Designing a minibinder against a Nocardia STAS domain protein

The site on this STAS domain-containing protein, from an unclassified Nocardia, posed a problem of mixed chemistry. Its mostly helical surface set nonpolar side chains beside serine, glutamine and aspartate, so a binder had to cover greasy patches while accommodating polar groups that are costly to remove from water.

The target sequence was: MQQRSHGANVVLAVEGEVDMSSAPVLNSALEQALRAHPPVLVVDMSKVEFFGSAGMSVLIAASDAQPNTLRVVPSYAVRRPIEVAALDQLLALFDTVEAALAAGGTPPIG

The starting binder, 65 residues long, was: SPKEKRKKKAIKELKKLKKKAEKSPDPKSDEFKEAFKDILLSNKDELKDPKVKKLIIEVIKLIFP

Folding the sequences together gives this model.
Amino acid sequence: MQQRSHGANVVLAVEGEVDMSSAPVLNSALEQALRAHPPVLVVDMSKVEFFGSAGMSVLIAASDAQPNTLRVVPSYAVRRPIEVAALDQLLALFDTVEAALAAGGTPPIG
Amino acid sequence: SPKEKRKKKAIKELKKLKKKAEKSPDPKSDEFKEAFKDILLSNKDELKDPKVKKLIIEVIKLIFP
Repeated sequence: MQQRSHGANVVLAVEGEVDMSSAPVLNSALEQALRAHPPVLVVDMSKVEFFGSAGMSVLIAASDAQPNTLRVVPSYAVRRPIEVAALDQLLALFDTVEAALAAGGTPPIG
Repeated sequence: SPKEKRKKKAIKELKKLKKKAEKSPDPKSDEFKEAFKDILLSNKDELKDPKVKKLIIEVIKLIFP
């Protein structure tokens, strides 16, 4: 996983498989990126080849920790299980990192 | 209150599905995924509640690979 800054924002690039063995690594990277309280954290999962329940659980927990911060750029392997589970109701999905960075703020939760 | 009643409904439905999945020989079937989706869509306004999210995570771990 590769983290880079984009102004005050953070982009976390993720590749390969997000499964039970690798999801803790993703969780730790998200926690580290969120520690700086960036206005936007983009998780670029456009090159992720497998994404299951462990990965979904990590993303939901991260979105709960800092509301209105997390934006996800999914591959098909990531998008499909999220949409099948209707978790797009909880997670902000974008087609590209550029779109995720350019989007305006979201309404406050609650 | 109506809000508290809607939250309790979402929790009850998720707990019921969780228990059914725990007893199923095939909890990763399309039937469970469809039932889960229906619960989330019918309870959209309650999904950000921390207790509801915790149950969502618990069910996801049972029914998705």

Every structure here was computed, and every effect reflects a model's assessment of the predicted interface rather than a measurement.

At the start, the binder's second helix laid Phe36, Leu40, Leu41, Lys44 and Leu47 along target Ala85, Ala86, Gln89 and Leu90. Its third helix and tail, from Lys53 to Pro65, covered a patch including target Ser53, Met56, Ile60 and Asp64. Each trial was made on, and compared with, the best design so far, called the parent sequence.

Trial 1, F64I in the binder's tail, was predicted to weaken binding. Phe64 had rested against target Ser53, Met56, Val84 and Ala85, with a hydrogen bond from its backbone to Ser53. With isoleucine, the binder could not be placed reliably. A side chain that branches next to the backbone may fit this spot poorly.

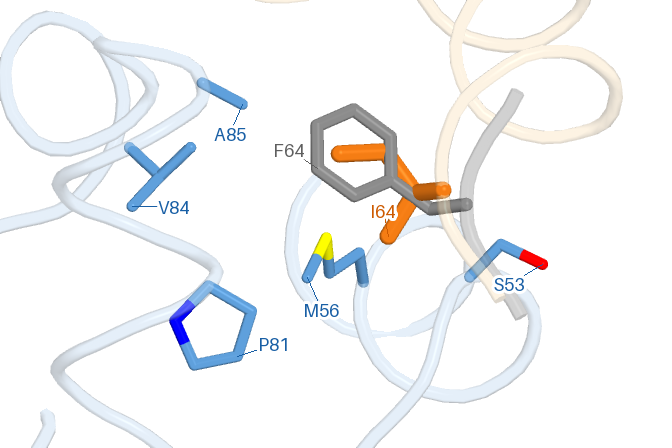
F64I is shown with the old side chain in gray, the new one in orange, and target Ser53, Met56, Pro81, Val84 and Ala85 in blue. Throughout, dashed lines are the polar contacts of just the one model drawn; the text counts only contacts that most of the models share.

In trial 2, F64L left predicted binding about the same, and the parent sequence was retained. Leucine kept the contacts with target Met56 and Ala85 but lost those with Ser53 and Val84, while binder Phe36 gained one with target Leu87. An aromatic ring thus seemed dispensable, and the contrast with isoleucine suggested that shape mattered as well as hydrophobicity.

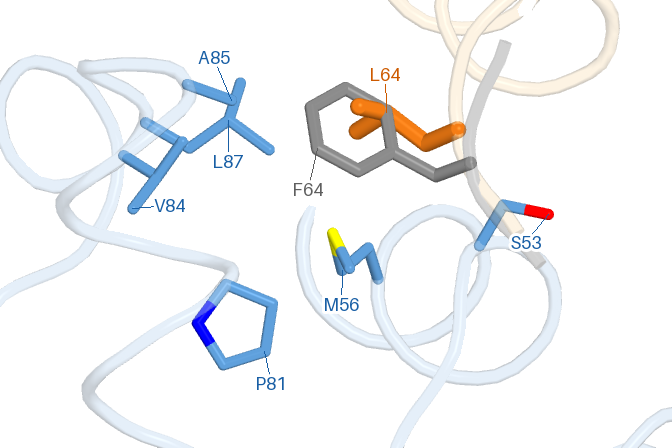
F64L is shown with target Ser53, Met56, Pro81, Val84, Ala85 and Leu87.

F64N, in trial 3, was predicted to weaken binding. No dependable bound arrangement emerged. Asparagine's small polar amide was probably a poor substitute for the ring against the nonpolar target residues Met56, Val84 and Ala85.

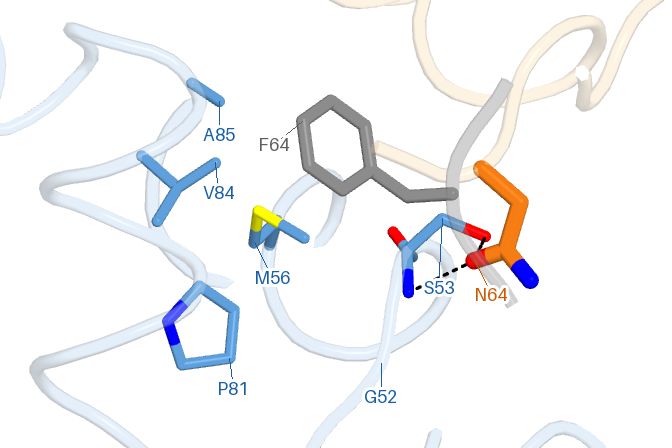
F64N appears beside target Gly52, Ser53, Met56, Pro81, Val84 and Ala85.

Trial 4 made K53Y in the third helix, and the prediction was weaker binding. Binder Lys53 had lain against target Asp64 and formed a salt bridge with it. Tyrosine replaced that flexible, charged chain with a broad, neutral ring, but the modelled complex was too uncertain to show which difference mattered.

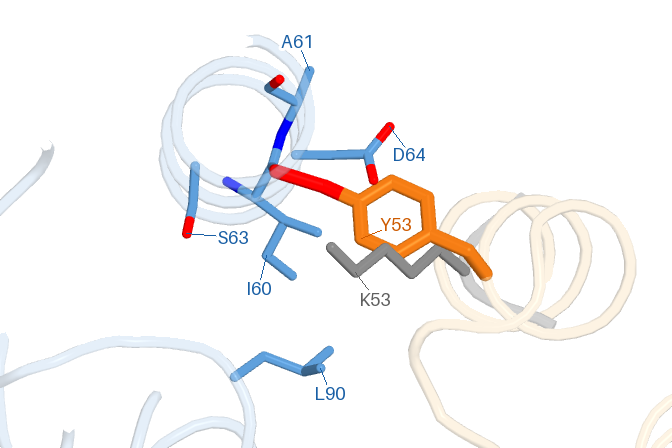
K53Y is shown near target Ile60, Ala61, Ser63, Asp64 and Leu90.

Trial 5, I60S in the same helix, was predicted to weaken binding greatly. The binder's Ile60 had nestled against target Ser53, Met56 and Leu87, and with serine the binder had no well-defined position. Such a small, polar side chain probably removed hydrophobic packing on which the interface depended.

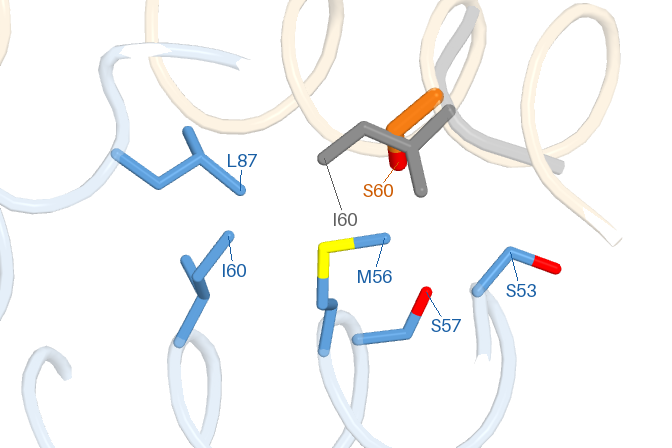
Binder mutation I60S is shown with target Ser53, Met56, Ser57, Ile60 and Leu87.

Trial 6 combined K48R, F64M and P65D, which together were predicted to weaken binding. In the parent sequence, loop residue Lys48 met target Ile109, Phe64 covered the patch around target Met56, and Pro65 hydrogen-bonded through its backbone to target Ser53. The variant gave no trustworthy complex, and the loss could not be assigned to any one mutation.

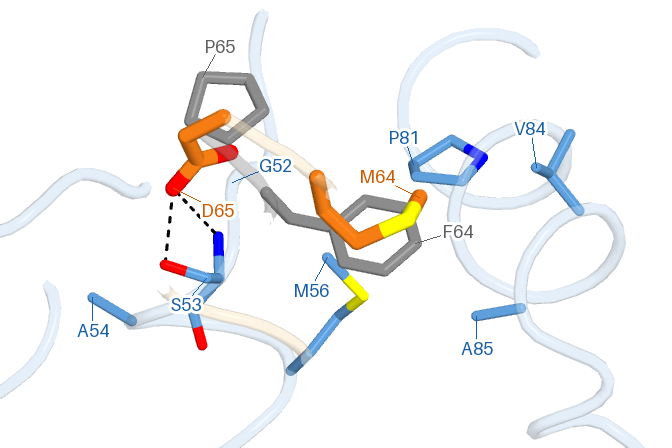
F64M and P65D are shown with target residues including Gly52, Ser53, Met56 and Val84.

In trial 7, L41W in the second helix was predicted to weaken binding. Leucine had sat against target Ala86 and Gln89, whereas tryptophan only grazed Gln89. The larger ring apparently could not settle where leucine had, so extra hydrophobic surface yielded less contact.

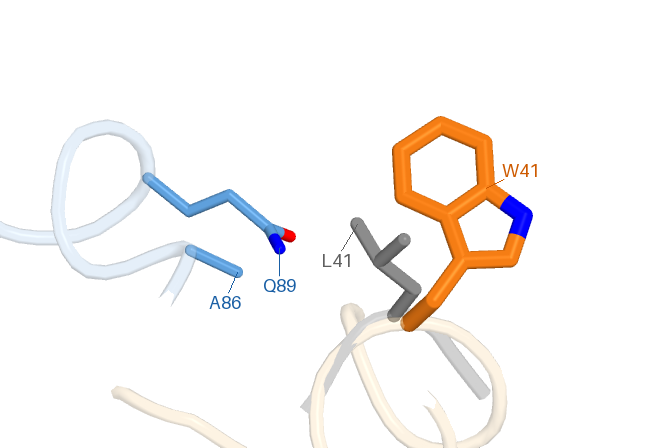
L41W appears next to target Ala86 and Gln89.

Trial 8, L40Q in the second helix, made little difference to predicted binding and was not carried forward. Glutamine preserved the contact with target Ala86 and added a hydrogen bond to the backbone of target Ala85, while binder Leu41 lost its contact with Ala86. The gain and the loss may have offset each other.

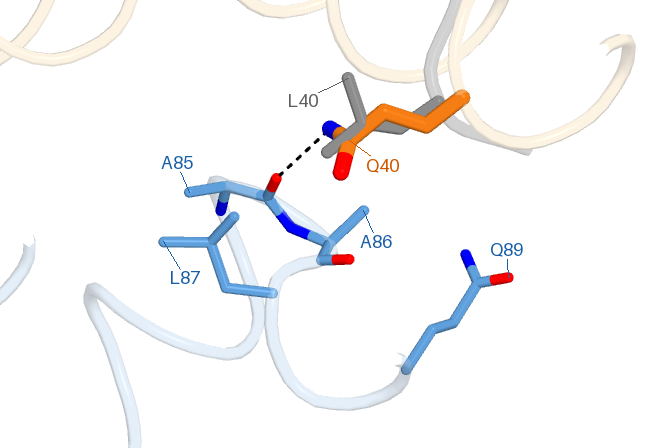
L40Q is shown with target Ala85, Ala86, Leu87 and Gln89.

K37I, L41K and K44D, all in the second helix, made up trial 9 and were predicted to weaken binding. Binder Lys37 had only brushed target Glu83, Val84 and Ala86, but Leu41 had leaned on target Ala86 and Gln89, and Lys44 on Gln89. Disturbing those firmer contacts was a plausible cause, although the new complex was unreliable and the mutations were not tested separately.

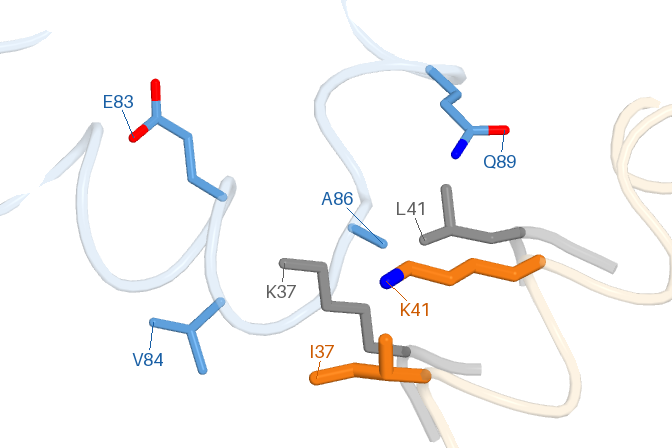
K37I and L41K are shown facing target Glu83, Val84, Ala86 and Gln89.

Trial 10 joined L41Q, F64L and P65A and was predicted to weaken binding. The model could not settle on a placement for the binder. Since F64L alone had been tolerated, suspicion fell on replacing Leu41 beside target Ala86 and Gln89, on losing the rigid proline beside target Ser53, or on the combination.

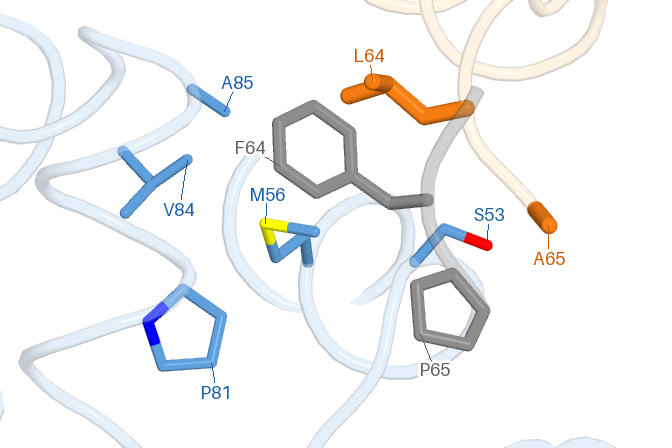
F64L and P65A appear with target Ser53, Met56, Pro81, Val84 and Ala85.

Weaker binding was also predicted for trial 11, which made L40K, K53S and P65E. Binder Lys40 traded packing against target Ala86 for a hydrogen bond to the backbone of target Val84. The new serine lacked the salt bridge to target Asp64 and only skimmed target Ile60, Leu87 and Leu90, while Glu65 hydrogen-bonded to target Ser53.

The binder also shifted. Its Ile60 reached target Ala85, but its Phe36, Leu41 and Leu47 lost contact with target Ala85, Ala86 and Gln89, respectively. The new polar contacts seemed not to repay the lost packing.

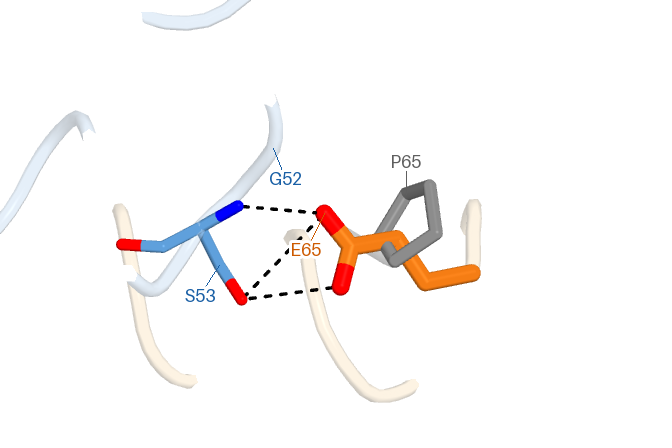
P65E is shown beside target Gly52 and Ser53.

Trial 12, L40V, was predicted to strengthen binding greatly, and this variant became the parent sequence. Valine lay against target Ala86 just as leucine had, so the contacts did not explain the gain. One possibility is that a compact nonpolar side chain let the helix seat more comfortably against the small alanine than the longer leucine or glutamine did.

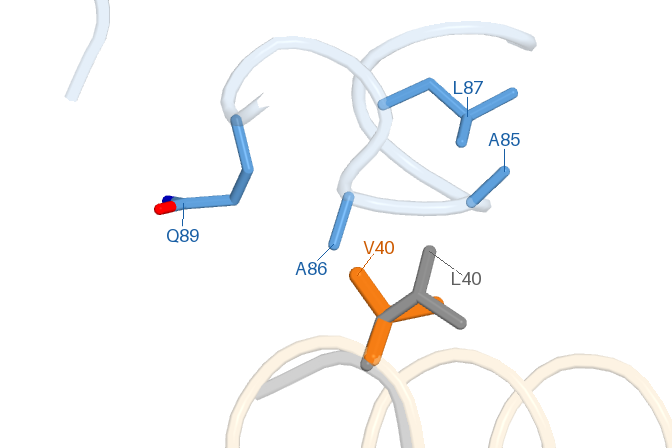
L40V is shown with target Ala85, Ala86, Leu87 and Gln89.

In trial 13, K19A left predicted binding essentially unchanged and was not kept. Neither lysine nor alanine at this position in the binder's first helix made lasting contact with the target, which was consistent with the result.

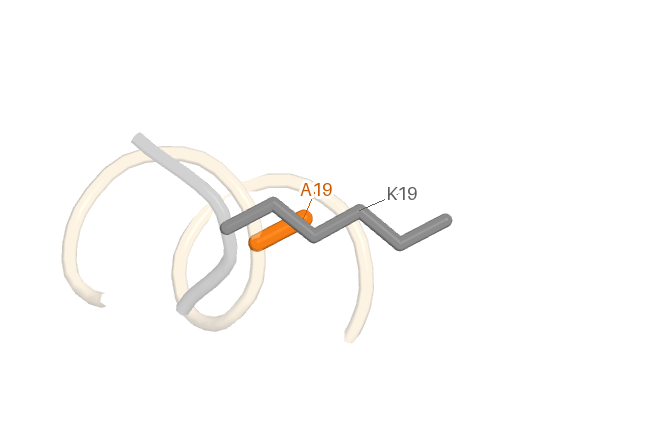
K19A is shown on the binder, with no target residue near enough to be drawn.

K53L, in trial 14, was predicted to strengthen binding and joined L40V in the parent sequence. Leucine gave up the salt bridge but, like lysine, lay against target Ile60 and Asp64. Elsewhere, binder Phe64 gained contact with target Pro81, and binder Ile57 lost contact with target Ser57. A nonpolar chain may have suited the neighborhood of target Ile60 better than a charged one. This also suggested that tyrosine had suffered in trial 4 more from its bulk or shape than from lacking a charge.

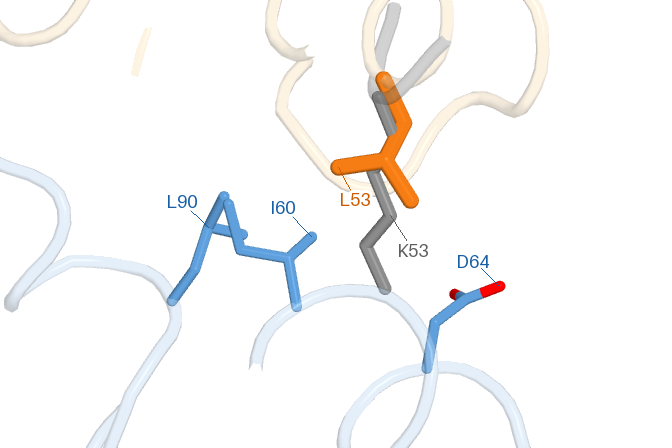
K53L appears with target Ile60, Asp64 and Leu90.

Trial 15 introduced V40N, K44R and L53Y, a set predicted to weaken binding greatly. The replaced residues had met target Ala86, Gln89, and the pair Ile60 and Asp64, respectively, and no credible complex remained. The set removed both earlier improvements and brought back a tyrosine that had been unfavorable alone, but each mutation's share was unknown.

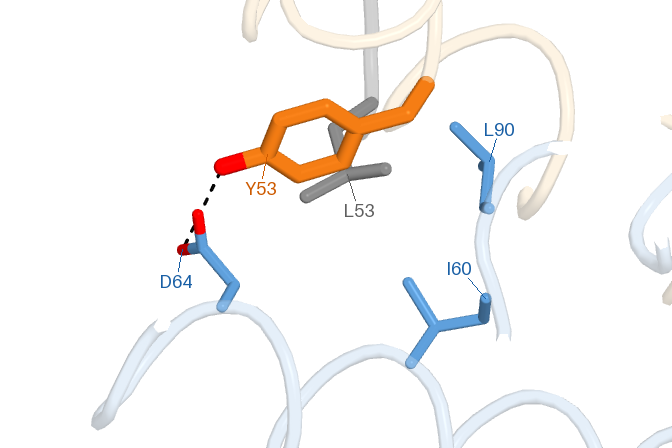
L53Y is shown near target Ile60, Asp64 and Leu90.

In trial 16, E13A, K37A and D38K were together predicted to strengthen binding, and all three were kept. Binder positions 13, in the first helix, and 38, in the second, had no persistent target contact before or after. Lys37 had lightly touched target Glu83, Val84, Ala85 and Ala86, and alanine still grazed all but Glu83. Binder Phe36 gained contact with target Leu87. A subtle adjustment of the second helix was possible, but the contacts explained little and no single mutation could be credited.

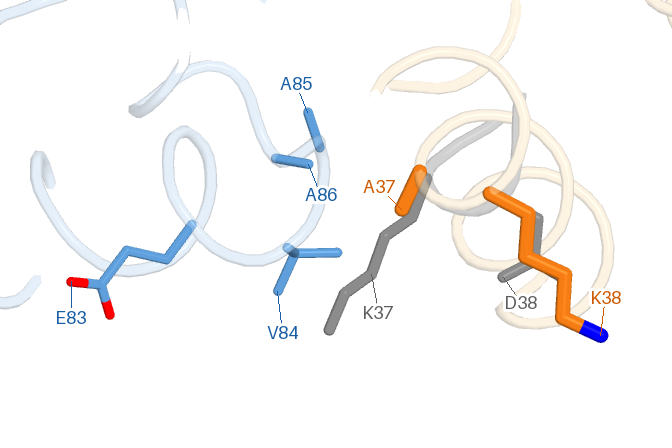
K37A and D38K are shown with target Glu83, Val84, Ala85 and Ala86.

The best design overall came from trial 16 and carried E13A, K37A, D38K, L40V and K53L. It was predicted to bind far more strongly than the starting binder, and its interface was modelled with confidence.

Its sequence was: SPKEKRKKKAIKALKKLKKKAEKSPDPKSDEFKEAFAKIVLSNKDELKDPKVLKLIIEVIKLIFP

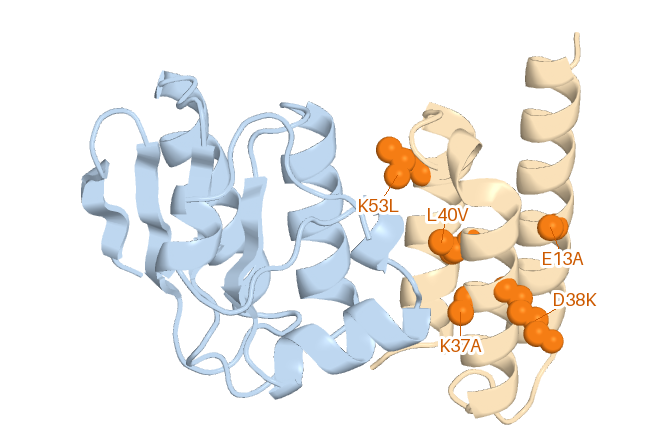
The whole final complex is shown with the target in pale blue, the binder in pale orange, and side chains that differ from the start as orange spheres.

The predictions favored nonpolar side chains sized to their sites. On the binder, these were a compact valine at position 40 against target Ala86 and Gln89, leucine at 53 against target Asp64 and Leu90, and isoleucine at 60 against target Met56 and Leu87. Position 64 suited phenylalanine, or about equally leucine, over target Met56 and Ala85, and position 41 preferred leucine to tryptophan. Binder Lys33, Phe36, Lys44 and Leu47 completed the packing along the target stretch from Val84 to Leu90, and Pro65 made a backbone hydrogen bond with target Ser53, though none of these was tested alone.

The predictions argued against small polar residues at binder positions 60 and 64, isoleucine at 64, and large aromatic rings at 41 and 53. They showed no advantage in adding a hydrogen bond at 40 or in preserving the salt bridge at 53, and at both positions they favored a modest aliphatic side chain.